The starting design was a minibinder of 67 residues that rested two helices against the strands and loops of its target, a YhcH/YjgK/YiaL family protein from Pseudobutyrivibrio.

Target sequence: MKTINDIDARIERVSKMLLAGEYEDVPSGILADGTPYRISEYETKDAKDCIIESHRNHIDVQFVISGSEWINLYAGSGLTSVGEYNAEADAEFWQDGIIESRTIMRPGSIMVIKENVPHMGCVQIDGPEKVKKLVCKIEA

Starting design: REYRPFEIDEPEYVLYALVAILRRRGADARLEDGVLMLEITEEYRGMSEEEILEMLREKIRRWRESR

Modelled complex:
Amino acid sequence: MKTINDIDARIERVSKMLLAGEYEDVPSGILADGTPYRISEYETKDAKDCIIESHRNHIDVQFVISGSEWINLYAGSGLTSVGEYNAEADAEFWQDGIIESRTIMRPGSIMVIKENVPHMGCVQIDGPEKVKKLVCKIEA
Amino acid sequence: REYRPFEIDEPEYVLYALVAILRRRGADARLEDGVLMLEITEEYRGMSEEEILEMLREKIRRWRESR
Repeated sequence: MKTINDIDARIERVSKMLLAGEYEDVPSGILADGTPYRISEYETKDAKDCIIESHRNHIDVQFVISGSEWINLYAGSGLTSVGEYNAEADAEFWQDGIIESRTIMRPGSIMVIKENVPHMGCVQIDGPEKVKKLVCKIEA
Repeated sequence: REYRPFEIDEPEYVLYALVAILRRRGADARLEDGVLMLEITEEYRGMSEEEILEMLREKIRRWRESR
């Protein structure tokens, strides 16, 4: 079992590397500390076309390289389920929930989304916009 | 109510993601034994089953892009 200090320290290291631009611009890569990451490019969508998801066993460190999007974070209760937790993907999906906070992610923004926090990304601000985003998944 | 089955060659969790997307738009959708059951409403009645299937695959593609 990883200690809380080990996980927090890794999140901090990852965040600093991302802010310093210490990653390769490739679809899939590995940071200097061995943390794997993915870079996605997509267009933002109306919130009605986006999905709420949560992960039980990993933490997202999300970093916007270009473009901007809303990210909604949801309360841990009041969620409407769509199926069962999938252990292979470490994911479950929700059709509805109670928004706890909303934040605009802009180039250079980092958000740490802890395990079990339901979230929706890819939400357009003023219509569709191209976003390039790096995500590290850290085992919790 | 008129439900049509769609068999889509994707892992079950991807199909649940698709169900979530459809339901957020107000569609009545569910999985039954790995088959997507979708209520055919006025919005879909002008579309062939092949056209609906392509729409469903496009929603999955768009979702995968953002992951």

All structures and binding effects described here, however plausible, were computed rather than measured.

Along the binder's first helix, Y13, Y16, A17, V19 and A20 covered a patch around target V82 and F93, while R23, R24 and R25 reached target Q95 and the stretch from A47 to C50. The second helix set R62, W63 and S66 against target K45, F93 and Y42, respectively. Beyond it, the binder's terminal R67 formed a salt bridge with target E53.

## Trial 1: Y13W+R67Y

Binder Y13 lay against target N86, A89 and F93, and R67 supplemented its salt bridge with a backbone hydrogen bond to target S40. The Y13W+R67Y form was predicted to perform on a par with the starting design, which was retained. W13 kept the same neighbors, while Y67 leaned on target E53 and F93. Aromatic packing may have compensated for the lost charge pair.

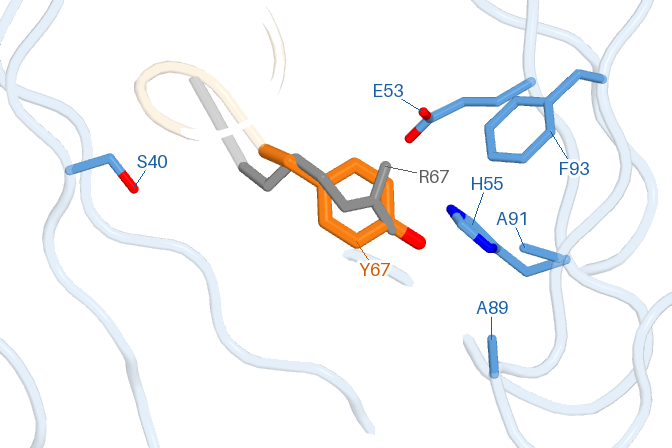
R67Y near target S40, E53 and F93, with the old side chain in gray, the new one in orange and target residues in blue. Each close-up shows one of several predicted models, with close polar atoms joined by dashes; some don't hold up in repeat predictions, and the text doesn't count them.

## Trial 2: R23E+S66D

Binder R23 touched target Q95, and S66 sat against target Y42 and C122. With R23E+S66D, the modelled hold on the target loosened greatly, and the binder could not be placed reliably. The added carboxylates may have been unwelcome on a surface already rich in acidic residues, though neither mutation was tested alone.

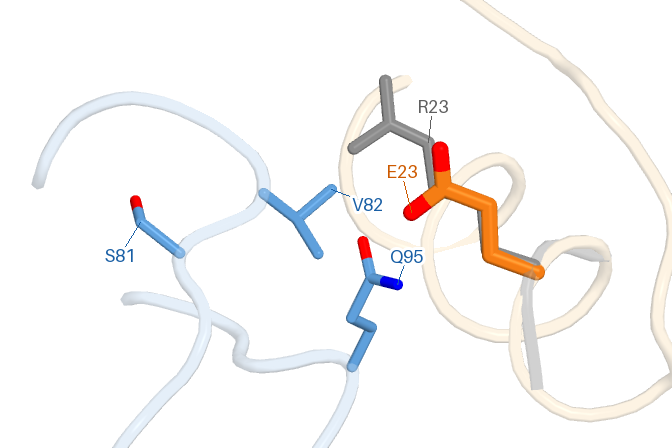
R23E, laid onto the earlier design's pose, with target S81, V82 and Q95.

## Trial 3: Y16N+K59R

Binder Y16 covered target V82 and G83, whereas K59, on the second helix, had no consistent partner. After Y16N+K59R, the complex was expected to form about as readily, and the pair was not kept. N16 only grazed the target loop, but R59 formed a salt bridge with target D49. A loss at one site may have cancelled a gain at the other.

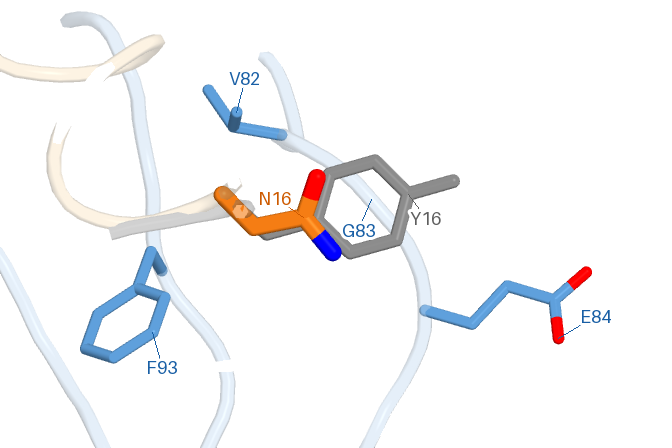
Y16N beside target V82, G83, E84 and F93.

## Trial 4: Y16F+E65S

Y16F+E65S removed the hydroxyl from the ring over target V82 and G83 and shortened binder E65, which scarcely reached the target strand from S40 to Y42. This form was computed to do about as well as the starting design and did not replace it. The contacts at both positions persisted, suggesting that neither the hydroxyl nor the carboxylate contributed much here.

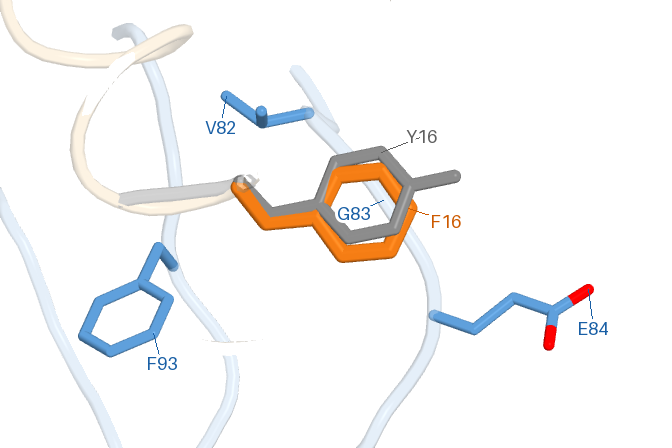
Y16F with target V82, G83, E84 and F93.

## Trial 5: Y16R+R67Y

Y16R+R67Y replaced the binder's ring over target V82 and G83, together with its arginine at target E53. The predicted hold loosened sharply, leaving no dependable model of the complex. Since R67Y had been tolerated alongside Y13W, suspicion fell on R16, whose charged side chain may have been a poor cover for valine and glycine.

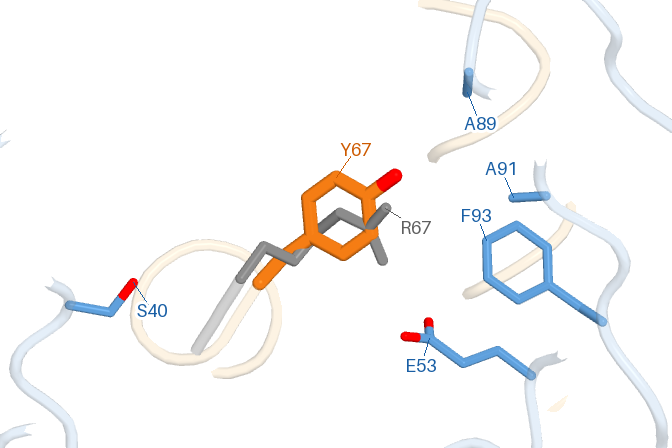
R67Y among target S40, E53, A89, A91 and F93.

## Trial 6: Y13S+R67G

Binder Y13 spanned target N86, A89 and F93, and R67 engaged target S40 and E53. Following Y13S+R67G, the complex was expected to form far less readily. Its geometry was uncertain, but serine was probably too small to replace the ring, and glycine offered no side chain for either a salt bridge or packing.

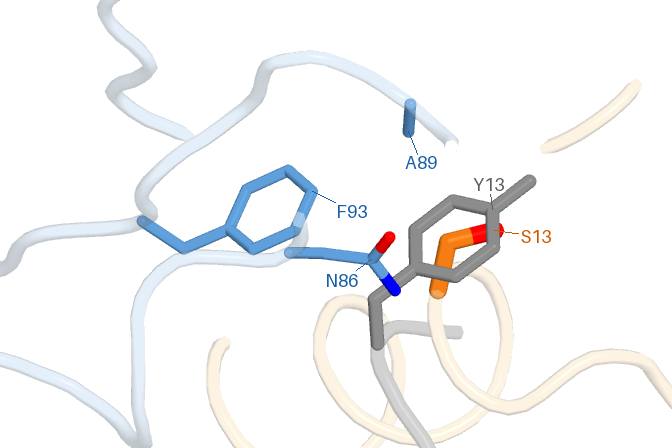
Y13S facing target N86, A89 and F93.

## Trial 7: A17K+E65M

Binder A17 pressed its methyl group against target F93, while E65 lay at the margin near target Y42. The A17K+E65M form was predicted to perform far worse than the starting design, and no trustworthy bound arrangement emerged. A long, charged lysine plausibly did not fit beside the phenylalanine, although a contribution from M65 could not be excluded.

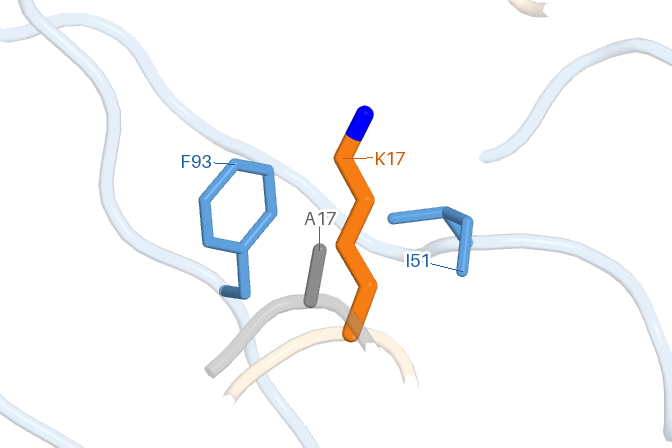
A17K next to target I51 and F93.

## Trial 8: S66M+R67T

At the binder's C-terminal end, S66 met target Y42 and C122, and R67 met target S40 and E53. With S66M+R67T, the computed hold loosened. M66 kept the serine's partners, but T67 only brushed target R38 and S40. The lost salt bridge and backbone hydrogen bond, with little packing in return, were the likely cost.

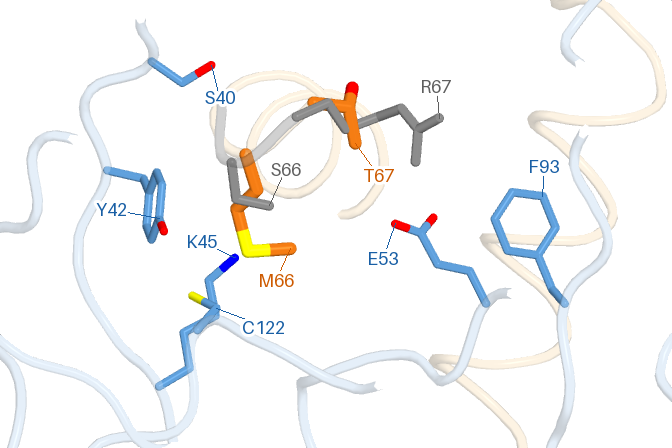
S66M+R67T with target S40, Y42, E53 and C122.

## Trial 9: R24K+R25F

Binder R24 hydrogen-bonded to the target backbone at A47, C50 and Q95 and touched target M120; R25 lay along target K48 and paired with D49. After R24K+R25F, the complex was expected to form much less readily, and its structure could not be assigned with confidence. Phenylalanine could not preserve the salt bridge, and lysine may have fitted the backbone site poorly, but the two effects were not separable.

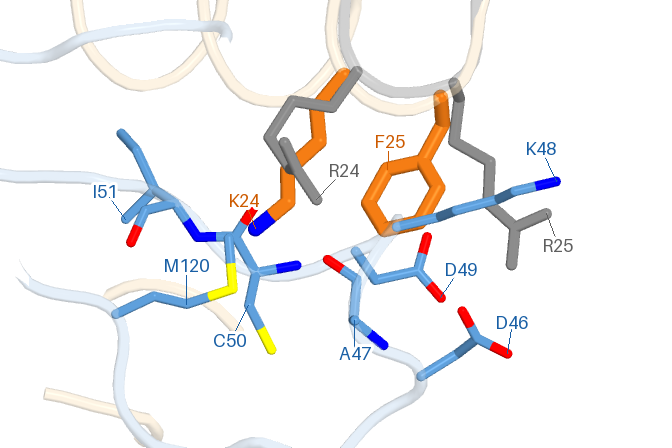
R24K+R25F, laid onto the earlier design's pose, near target A47, K48, D49 and C50.

## Trial 10: Y13W+R24N

Y13W+R24N enlarged the ring against target N86, A89 and F93 and replaced the arginine that reached the target backbone at A47, C50 and Q95. This form was predicted to outperform the starting design and became the best design so far, with both mutations carried forward.

W13 retained the tyrosine's partners. N24 kept the hydrogen bond to target C50 and rested on K48, while binder I21 gained contact with target D49 and binder A20 left target I51. A compact amide may have satisfied the backbone while letting the helix settle differently. Y13W had brought no net gain in trial 1, which pointed toward R24N without isolating it.

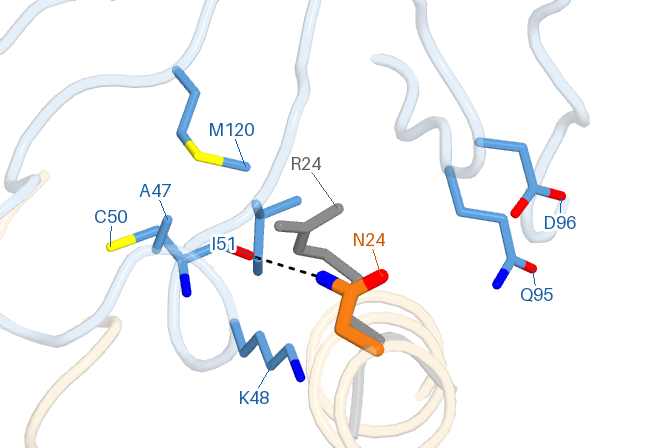
R24N among target A47, K48, C50 and Q95.

## Trial 11: R25D+R67H

Binder R25 and R67 formed salt bridges with target D49 and E53, respectively. With R25D+R67H, the modelled hold became much looser than that of the best design so far. D25 paired with target K48 but sat close to the like charge of D49. H67 hydrogen-bonded to target E53 and, through its backbone, to R38. These new bonds apparently could not offset the repulsion and the loss of the original bridges.

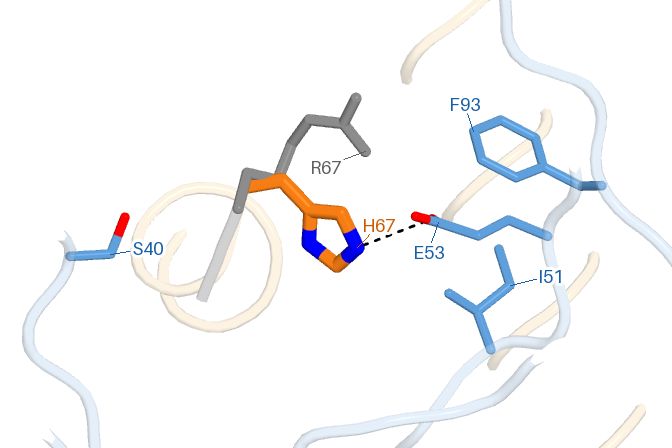
R67H with target S40, I51, E53 and F93.

## Trial 12: R62N+R67M

Binder R62 lay against target K45, and R67 paired with target E53. After R62N+R67M, the complex was expected to form less readily. N62 hardly reached its former partner, and M67 kept the backbone hydrogen bond to target S40 without the salt bridge. Reduced reach at one position and lost charge at the other probably both mattered.

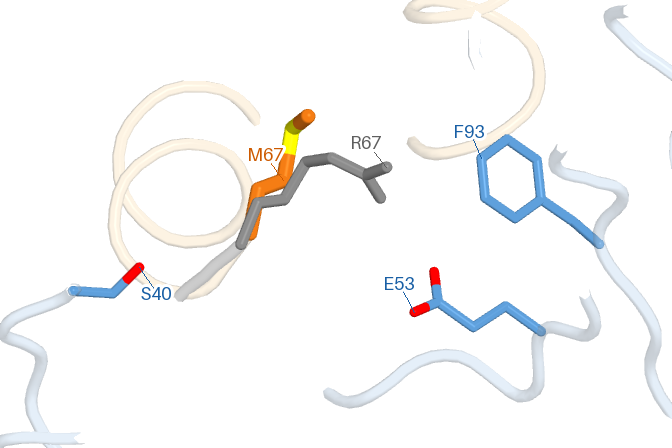
R67M beside target S40, E53 and F93.

## Trial 13: K59R+W63F

On the binder's second helix, K59 only skimmed target D49, and W63 rested on target I51 and F93. The K59R+W63F form was predicted to perform better than the best design so far and took its place, adding both mutations to Y13W+R24N.

R59 formed a salt bridge with target D49, and F63 kept the hydrophobic partners with a smaller ring. Binder E65 gained contact with target Y42, although S66 left target C122 and R67 lost its backbone bond to target S40. The new bridge was a plausible benefit, but it had also appeared without net gain in trial 3, and the fit of F63 may have shared the credit.

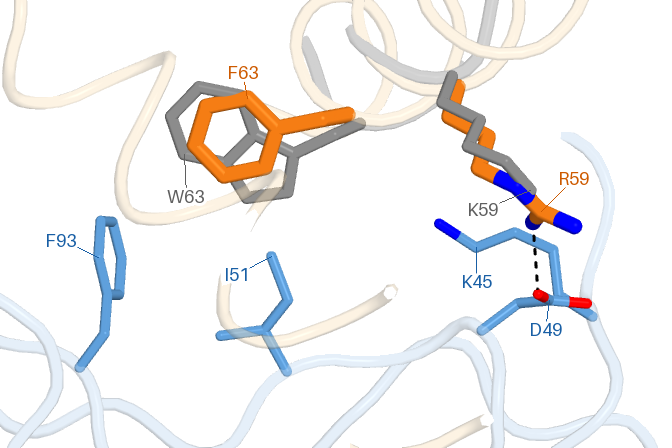
K59R+W63F with target K45, D49, I51 and F93.

## Trial 14: R23A+R67T

Binder R23 now both touched and hydrogen-bonded to target Q95, while R67 still paired with target E53. With R23A+R67T, the predicted hold loosened markedly. Both shorter side chains fell almost out of contact. Binder A20 picked up target Q95, but this seemingly did not replace the long polar reach of the arginines.

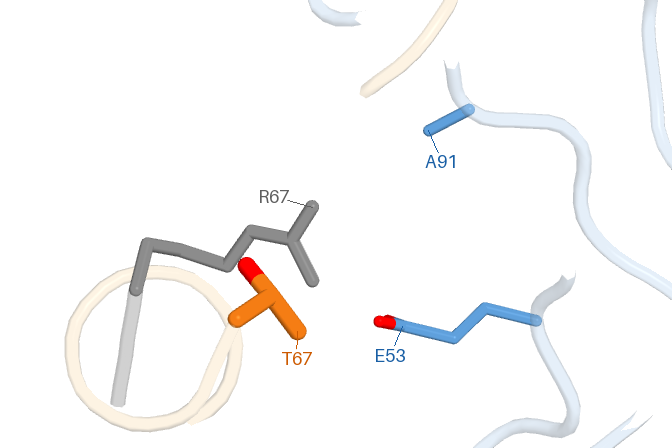
R67T near target E53 and A91.

## Trial 15: R25H+E65A

Binder R25 engaged target K48 and D49, and E65 leaned on target Y42. Following R25H+E65A, the complex was expected to form less readily. H25 hydrogen-bonded to target D49 and the backbone of K48, while A65 made only glancing contact. Hydrogen bonds may have been a weaker substitute for the salt bridge, with lost packing on the tyrosine adding to the cost.

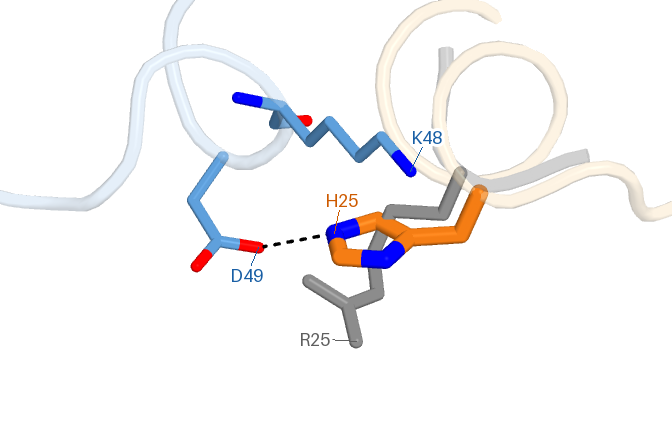
R25H facing target K48 and D49.

## Trial 16: R59E+F63V

R59E+F63V reversed the charge facing target D49 and removed the ring against target I51 and F93. This form was computed to perform far worse than the best design so far, with no reliable placement on the target. Repulsion between carboxylates and an underfilled hydrophobic patch were both reasonable explanations.

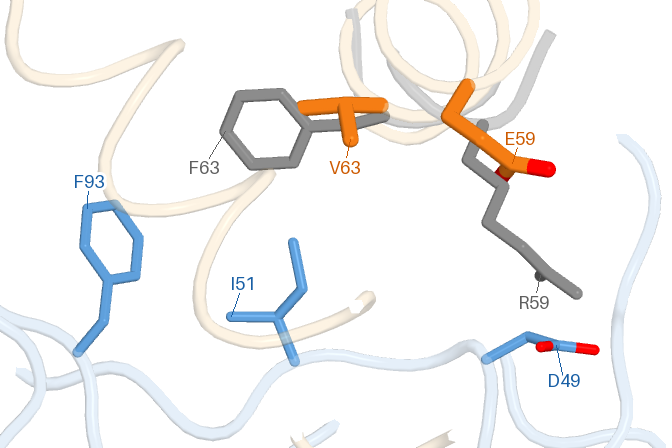
R59E+F63V with target D49, I51 and F93.

## Trial 17: A20V+R25W

Binder A20 touched target V82, and R25 ran past target K48 to pair with D49. With A20V+R25W, the modelled hold loosened. Yet V20 added contact with target I51 and Q95, and W25 spread over target D46, K48 and D49, hydrogen-bonding to the last. The wider contact may have been outweighed by loss of the salt bridge and by binder W13 and V19 leaving target A89 and V82, respectively.

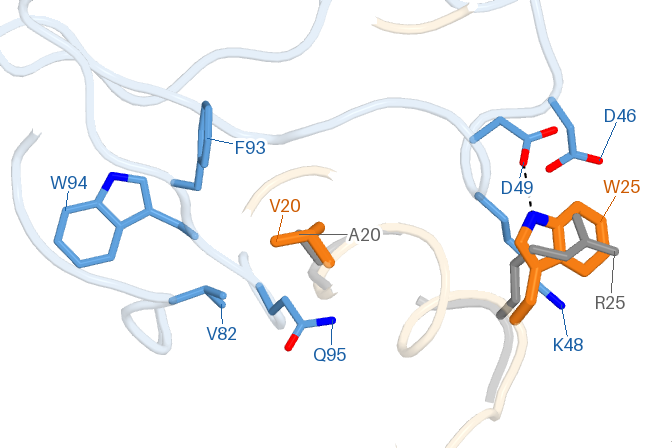
A20V+R25W among target D46, K48, D49, V82 and Q95.

## Trial 18: R23L+E65V

Binder R23 hydrogen-bonded to target Q95, and E65 lay on target Y42. After R23L+E65V, the complex was expected to form less readily. Both hydrophobic replacements still touched the same partners, but leucine could not hydrogen-bond to the glutamine. That loss was the most visible explanation, though a branched valine may also have suited the helix poorly.

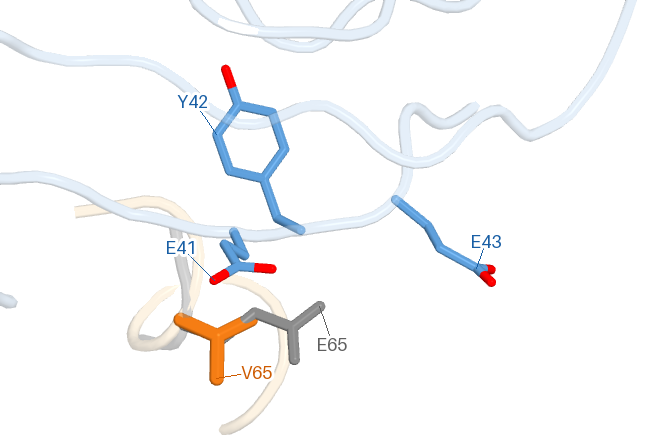
E65V beside target E41, Y42 and E43.

## Trial 19: Y16T+R25Q

Binder Y16 covered target V82 and G83, and R25 engaged target K48 and D49. The Y16T+R25Q form was predicted to perform far worse than the best design so far. T16 touched target V82 and F93, and Q25 kept only a hydrogen bond to target D49. Binder R59 also lost its bridge to that aspartate, and binder I21 and F63 left target I51, suggesting that the disturbance had spread across both helices.

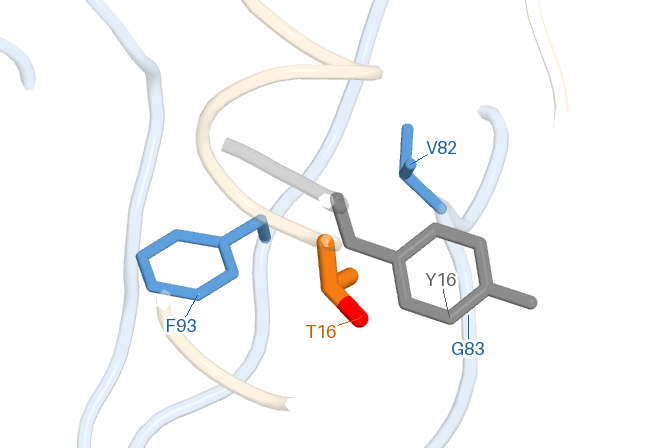
Y16T with target V82, G83 and F93.

## The resulting design and the target's preferences

The best design overall came from trial 13 and carried Y13W+R24N+K59R+W63F. It was predicted to bind far better than the starting design, and its interface was modelled with confidence.

Final design: REYRPFEIDEPEWVLYALVAILRNRGADARLEDGVLMLEITEEYRGMSEEEILEMLRERIRRFRESR

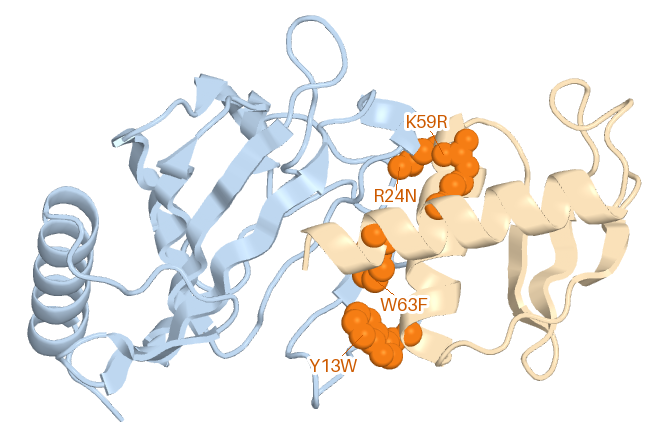
The whole final complex, with the target in pale blue, the binder in pale orange and the side chains of Y13W+R24N+K59R+W63F as orange spheres.

The predictions favored a binder that covered target I51, V82 and F93 with closely fitting hydrophobic groups: rings at binder positions 13 and 63, alanines at 17 and 20, and the aliphatic V19 and I21. Position 16 accepted tyrosine or phenylalanine, and asparagine when accompanied by K59R. Around this center, they favored binder arginines at 25 and 59 for target D49, at 23 for target Q95 and at 67 for target E53, where tyrosine was the only replacement tolerated in any pairing. A compact amide at binder position 24 suited the backbone of target C50, while binder R62, E65 and S66 lined target K45 and Y42.

Because mutations came in pairs, the preferences of single positions remained inferences. With that reservation, the predictions argued against acidic residues at binder positions 23, 25, 59 and 66, positive charges at 16 and 17, small side chains at 13, 63 and 67, and giving up the salt bridge at 25 for extra bulk or neutral hydrogen bonds.